The target was an alpha/beta fold hydrolase from Streptomyces.

Target sequence: MAESVAHYDWGGDGPPLVLLHGLAGYAGEWEAVAVRLRARGHRVVAMDLRGHGDSERKPGDTGASAHARDVAGLLDRLGLGPAVLVGQSLGGRVALRTAHEHPRLVRALALVEADARPASDVRPT

Starting nanobody, numbered sequentially along the chain: QVKLEESGGGSVQTGGSLRLTCAASGRIDSSYVMGWFRQAPGKEREFVSGIILSDGHSGYADSVKGRFTISRDNAKNTVDLQMNSLKPEDTAIYYCAAFKGGYITTRASRWDYWGQGTQVTVSS

Here is the predicted structure of the unmutated complex.
Amino acid sequence: MAESVAHYDWGGDGPPLVLLHGLAGYAGEWEAVAVRLRARGHRVVAMDLRGHGDSERKPGDTGASAHARDVAGLLDRLGLGPAVLVGQSLGGRVALRTAHEHPRLVRALALVEADARPASDVRPT
Amino acid sequence: QVKLEESGGGSVQTGGSLRLTCAASGRIDSSYVMGWFRQAPGKEREFVSGIILSDGHSGYADSVKGRFTISRDNAKNTVDLQMNSLKPEDTAIYYCAAFKGGYITTRASRWDYWGQGTQVTVSS
């Protein structure tokens, strides 16, 4: 069975970070940020949200709960958690819903307002 | 230029094992990622496994996790894929691939260098 969510995996042995892009974006937009976070020792992954990038482009459900299940599913498949979710715009709403619906999988949230390049402020929950 | 050469393909019965090796030559070093994709007849090329050469971090497609193991030997510039508990749906041409980068991605278009492929056939 093919993976339901495409992702970029920078590796790392430290606390996991999942990077979530905004509307009309994709996971590769995080590359410069991911390199810096990886250099600081974090475990870094970015995913293409459903309907974007190399993930399913015509999903039947684009609701916040479906996005949250995708994040949880990725963490489970990679054996990661609890993680910090870093979200920009749409990705921020996905991070918030994931923290609400899957609280044991989320260590903290970082909600960013600026372009994924460069990184912006981090705000723990 | 980077050249990739696969070996170890063949035919086995369901439940069997094979070990694929990819030998890399040319301008390749630890700043690269190496990995494996496969393509079954009538299907698109799909990600199987990858390994970041600098630190050995590895990743797997869900369909092979727990059955396949990727490993590297930076001194020989080789990457092996140990394939256990093989199933008929693993039948495909397996391609070694590489690109200069510090991450694993399932996006085939990111991978710059490709081998010619080696056939793996798993019979019932």

Nothing here was measured; every structure and every effect on binding was predicted.

The first mutant carried I52->T in the binder's CDR2, where isoleucine only grazed target D9 and W10. The predicted result was a loss of binding, and the starting design remained the incumbent, the best so far. No reliable pose emerged, and such faint original contacts did not explain the loss.

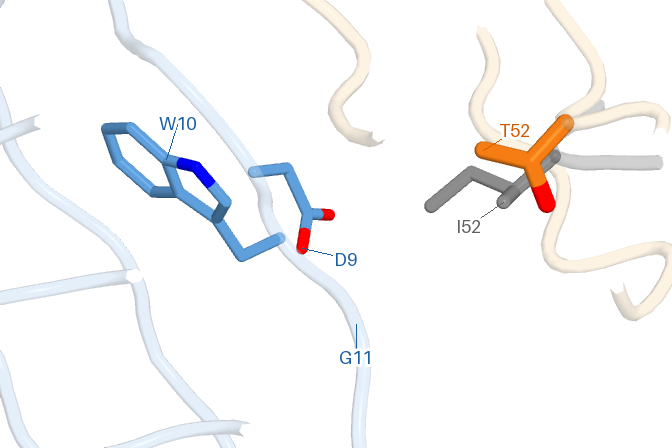
I52->T near target D9, W10 and G11, with the old side chain gray, the new one orange and target residues blue. In every panel, a dashed line is a polar contact in that particular model; a bond that most other predictions lack is treated as absent in the text.

Y103->L + I104->R altered CDR3, where Y103 lay against target Y8, W10 and E31, and I104 shared a backbone hydrogen bond with target D9. This mutant was predicted to engage the target less tightly than the incumbent and was dropped. It could not be placed with confidence; either the missing aromatic ring or the added charge might have been responsible.

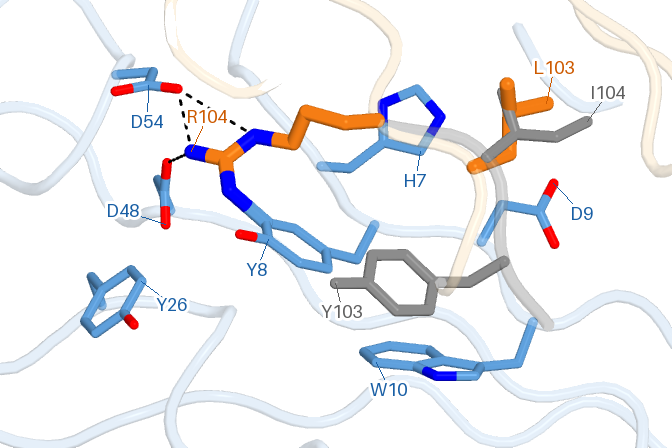
Y103->L + I104->R near target Y8, D9 and W10.

T105->I changed a CDR3 residue resting on target Y8. Predicted affinity stood above the incumbent's, and the change was kept. I105 still met Y8, and binder R110 gained a hydrogen bond to that tyrosine. Isoleucine retains threonine's branching at the beta carbon but is wholly nonpolar, which probably suited the ring.

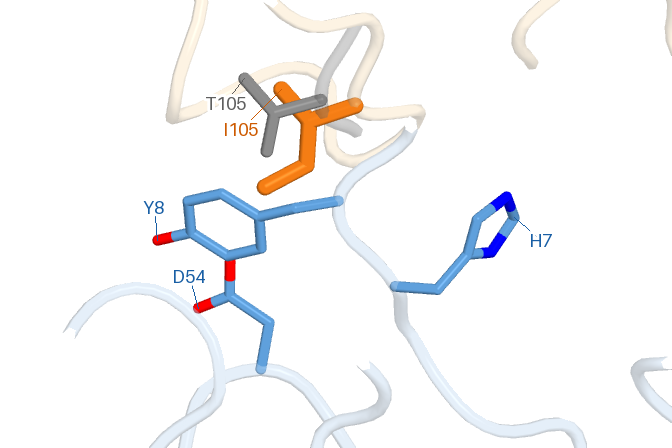
T105->I near target H7, Y8 and D54.

I104->E replaced the residue whose backbone paired with target D9. Following this change, the modelled complex was far less stable, so I104 stayed. No dependable pose was found. Glutamate can make the same backbone bond, so the cause presumably lay in its side chain, perhaps through lost hydrophobic bulk or repulsion from target acids such as D9.

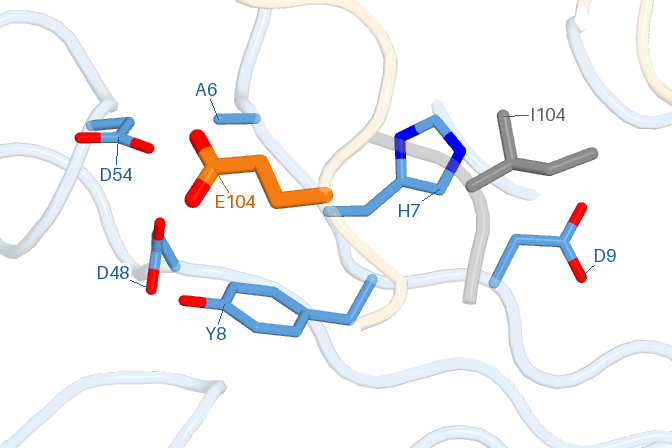
I104->E, overlaid on the earlier pose, near target Y8, D9 and D54.

I105->L exchanged the isoleucine on target Y8 for its isomer. With leucine, the binder was expected to bind far less avidly, and the incumbent held. The mutant's position on the target was uncertain. Since size and hydrophobicity hardly differed, the location of the branch seemed to matter.

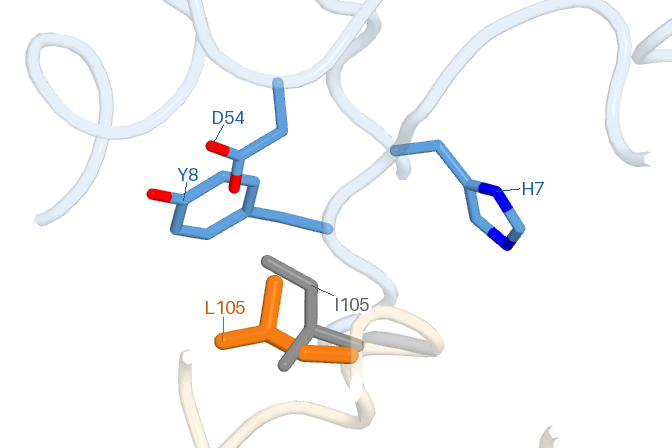
I105->L near target H7, Y8 and D54.

R107->Y + R110->K replaced two CDR3 arginines salt-bridged to target D54. R107 also hydrogen-bonded to the D54 backbone, and R110 to target Y8. When evaluated, the pair badly hurt predicted binding and was discarded. No trustworthy pose remained. Tyrosine lacks the charge and lysine the guanidinium group, so either might have loosened the hold on D54.

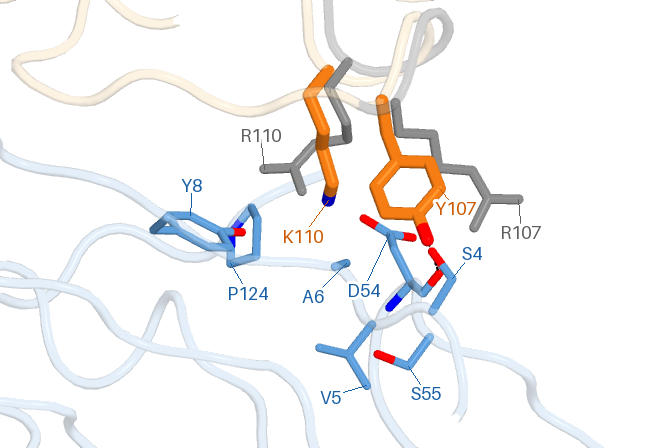
R107->Y + R110->K near target A6, Y8 and D54.

Y103->F + R107->Y + R110->N changed the same arginines along with the tyrosine lying on target Y8 and W10. Were the binder to take on all three, the predicted result would be a large loss of binding, so none was kept. The mutant had no convincing placement. Removing both positive charges beside target D54 was a plausible cause, though the effect of F103 could not be separated.

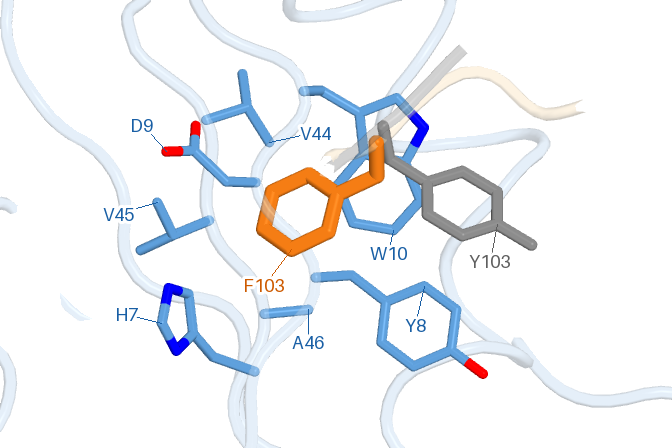
Y103->F, overlaid on the earlier pose, near target Y8, D9 and W10.

I52->W put a large ring where isoleucine brushed target D9 and W10. The binder bearing it was computed to engage the target far less tightly than the incumbent, and I52 stayed. No pose was credible. With both a smaller polar residue and a larger aromatic one disfavored, isoleucine might have been supporting the binder's own loops.

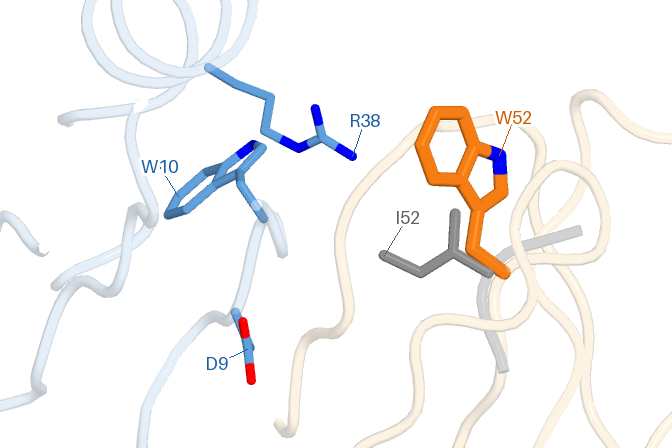
I52->W near target D9, W10 and R38.

G102->N + S109->R changed two CDR3 residues: G102 scarcely reached target D9 and W10, and S109 had no lasting contact. Computed affinity rose above the incumbent's, and both were carried forward. N102 hydrogen-bonded to target W10, and R109 formed a salt bridge with target D54 while binder R107 lost its own. Either new contact could have supplied the gain.

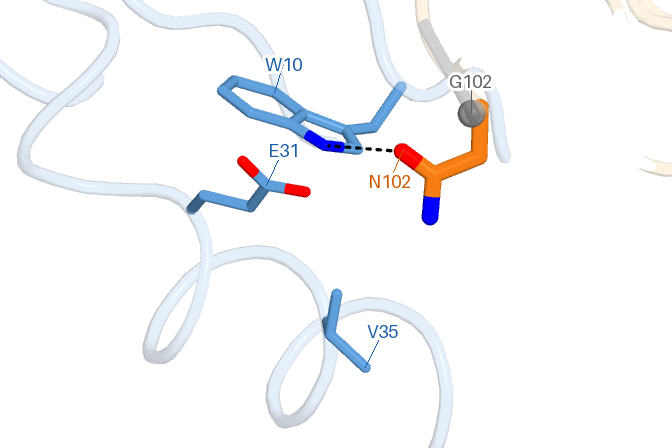
G102->N near target W10, E31 and V35.

I105->L was then tried in this new background, where isoleucine still leaned on target Y8. The predicted complex was again far less stable, and I105 was retained. Leucine did reach Y8, and binder R107 gained a hydrogen bond to the backbone of target S4, so the contacts did not explain the loss. Beta branching might have helped keep this stretch of CDR3 extended.

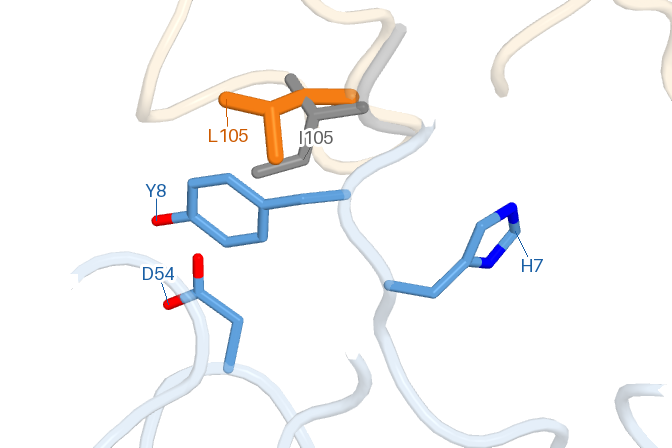
I105->L beside target Y8, with H7 and D54.

D55->G + Y103->R + T106->D spanned two loops. In CDR2, D55 formed a salt bridge with target R38; in CDR3, Y103 covered target Y8 and W10, while T106 had no regular partner. With these changes, the binder was expected to bind more avidly, and it became the incumbent.

R103 kept the packing on both rings and added a salt bridge to target E31, as a long side chain with a charged tip can. D106 settled against target A6 and H7, hydrogen-bonding to the backbone and side chain of H7, with backbone-to-backbone pairing included. Binder I52 now rested on target W10, and N102 also bonded to E31. These gains apparently outweighed the lost bridge to R38, the lost bond from binder R110 to Y8, and the approach of binder E44 to the like-charged target E3. No single change could be credited.

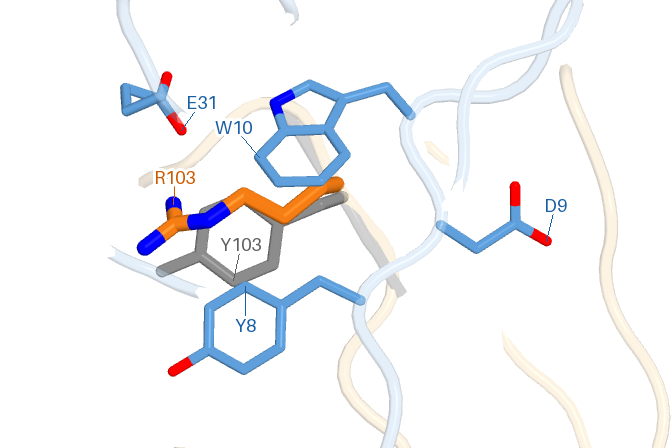
Y103->R near target Y8, W10 and E31.

I104->W + I105->A altered the backbone partner of target D9 and the side chain on target Y8. The pair greatly hurt computed binding and was set aside. W104 preserved the backbone bond and pressed on D9, but A105 left Y8 and only skimmed target H7. Binder R110 came to lie against Y8, and R107 lost its bond to the target D54 backbone. Losing isoleucine's fit on Y8 was a likely cost, although tryptophan's bulk might have contributed.

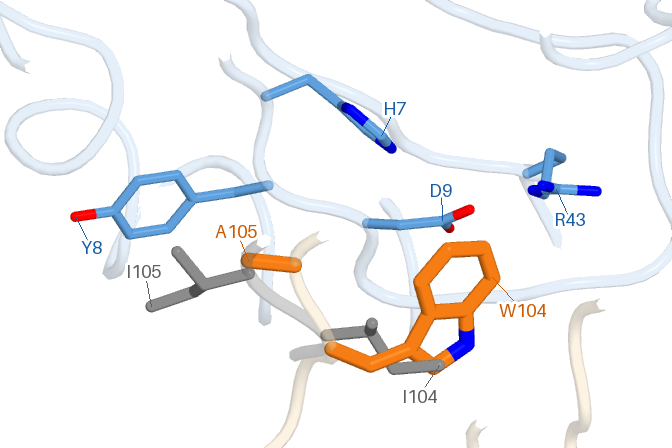
I104->W + I105->A near target H7, Y8 and D9.

In N102->L + R107->H, the asparagine had hydrogen-bonded to target W10 and E31, while the arginine had bonded to the backbones of target S4 and D54 and lain against A6 and D54. The predicted result was a large loss of binding, leaving the incumbent in place. L102 hardly touched W10, and H107 kept the packing without the hydrogen bonds. Contacts gained elsewhere, including binder D62 on target R77, seemingly could not replace those polar links.

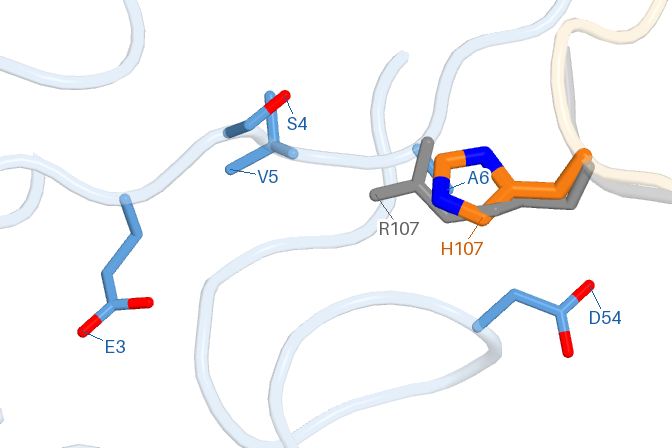
R107->H near target S4, A6 and D54.

D106->N + R107->H + R110->G involved the aspartate on target A6 and H7, the arginine spanning target S4, A6 and D54, and the arginine salt-bridged to D54. This mutant was predicted to engage the target far less tightly than the incumbent and was not kept. It adopted a different pose: N106 had no persistent contact, H107 grazed target V35, and the G110 backbone bonded to target R38. The three original residues had probably helped, as a group, to position CDR3.

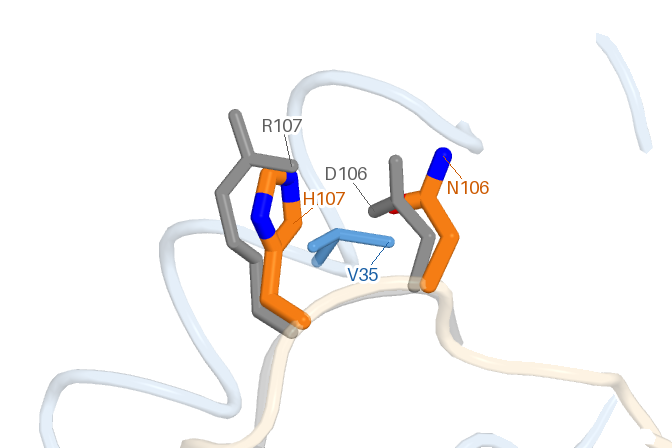
D106->N + R107->H near target V35, with the old binder overlaid on the new pose.

H57->Y + R109->S changed a CDR2 histidine that hydrogen-bonded to target D9 and lay over D9 and G11, together with an arginine paired with target D54. Predicted affinity stood far below the incumbent's, and the pair was rejected. No pose could be trusted. Serine could not maintain the salt bridge, a possible cause, but this mutant alone did not separate the changes.

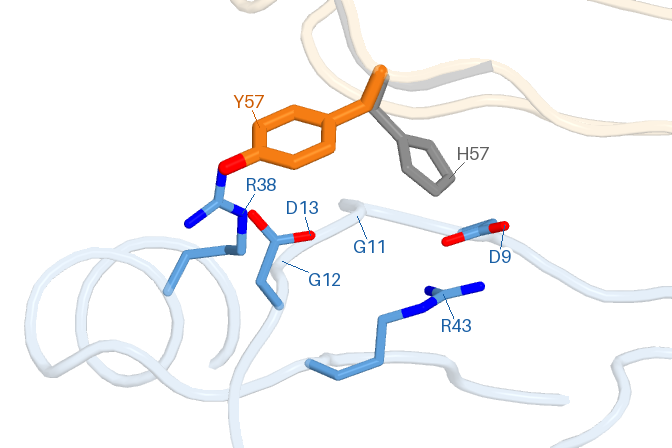
H57->Y, overlaid on the earlier pose, near target D9, G11 and R43.

G55->Y added a side chain where glycine had no consistent target contact. Following this change, the modelled complex was less stable, and G55 remained. Y55 lay against target R38 and hydrogen-bonded to it and to the target W10 backbone. These added contacts did not account for the loss; perhaps the loop favored a conformation more accessible to glycine.

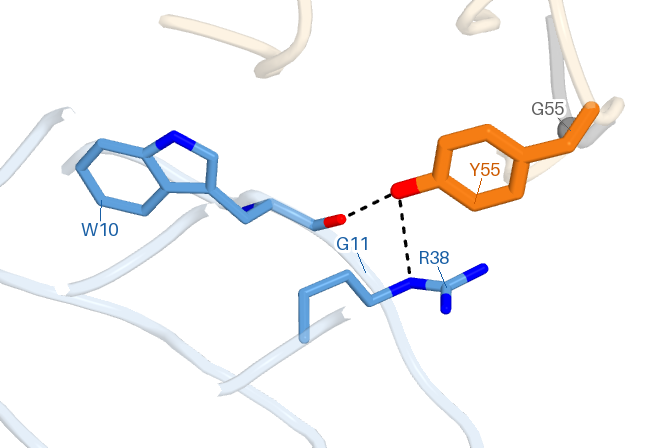
G55->Y near target W10, G11 and R38.

H57->Y by itself replaced the histidine on target D9 and G11. With this change, the binder was expected to bind more avidly, and the mutant became the incumbent. Y57 preserved the histidine's contacts and added packing and a hydrogen bond with target R43, probably through its longer reach. That pointed to R109->S as the damaging member of the earlier pair.

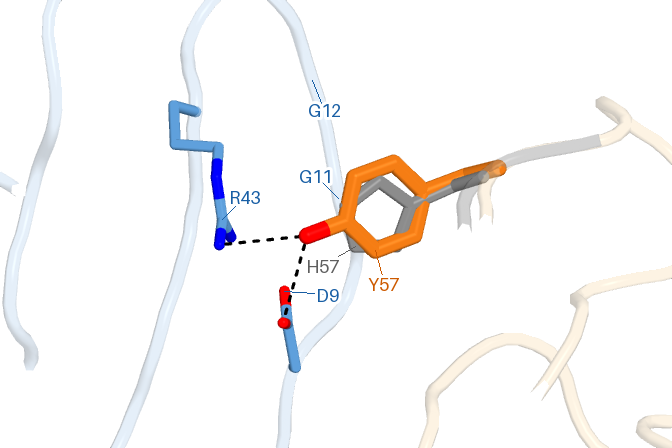
H57->Y near target D9, G11 and R43.

The best design overall thus carried D55->G + H57->Y + G102->N + Y103->R + T105->I + T106->D + S109->R. It was predicted to bind far better than the starting nanobody, with a confidently modelled interface.

Final sequence: QVKLEESGGGSVQTGGSLRLTCAASGRIDSSYVMGWFRQAPGKEREFVSGIILSGGYSGYADSVKGRFTISRDNAKNTVDLQMNSLKPEDTAIYYCAAFKGNRIIDRARRWDYWGQGTQVTVSS

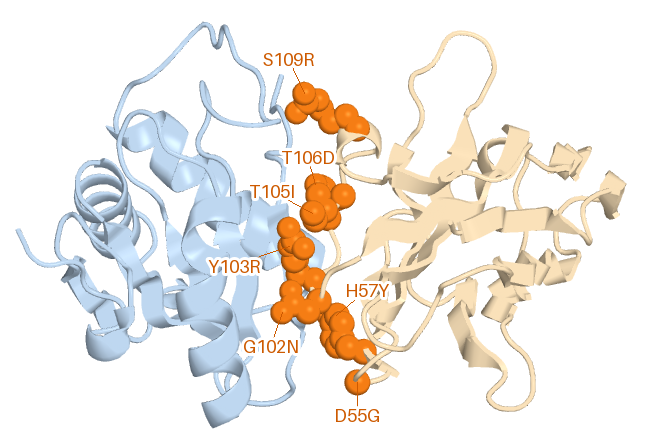
The whole final complex, with the target pale blue, the binder pale orange and side chains that differ from the start as orange spheres.

Taken together, the predictions favored a CDR3 running along target A6 to W10, with the backbones of binder I104 and D106 paired to target D9 and H7. Single changes supported beta-branched, hydrophobic isoleucine at binder 105 against target Y8, and tyrosine at binder 57 across target D9, G11 and R43. Combined changes suggested a hydrogen-bonding asparagine at 102 and a long, positive arginine at 103 for target W10 and E31, aspartate at 106 for target H7, and arginines at 107, 109 and 110 around target D54. Binder I52 on target W10 and framework K65, bonded to the target R77 backbone, completed the interface.

The predictions disfavored threonine or tryptophan at binder 52, tyrosine in place of G55, glutamate at 104, even so close a substitute as leucine at 105, and every tested combination that removed an arginine from around target D54.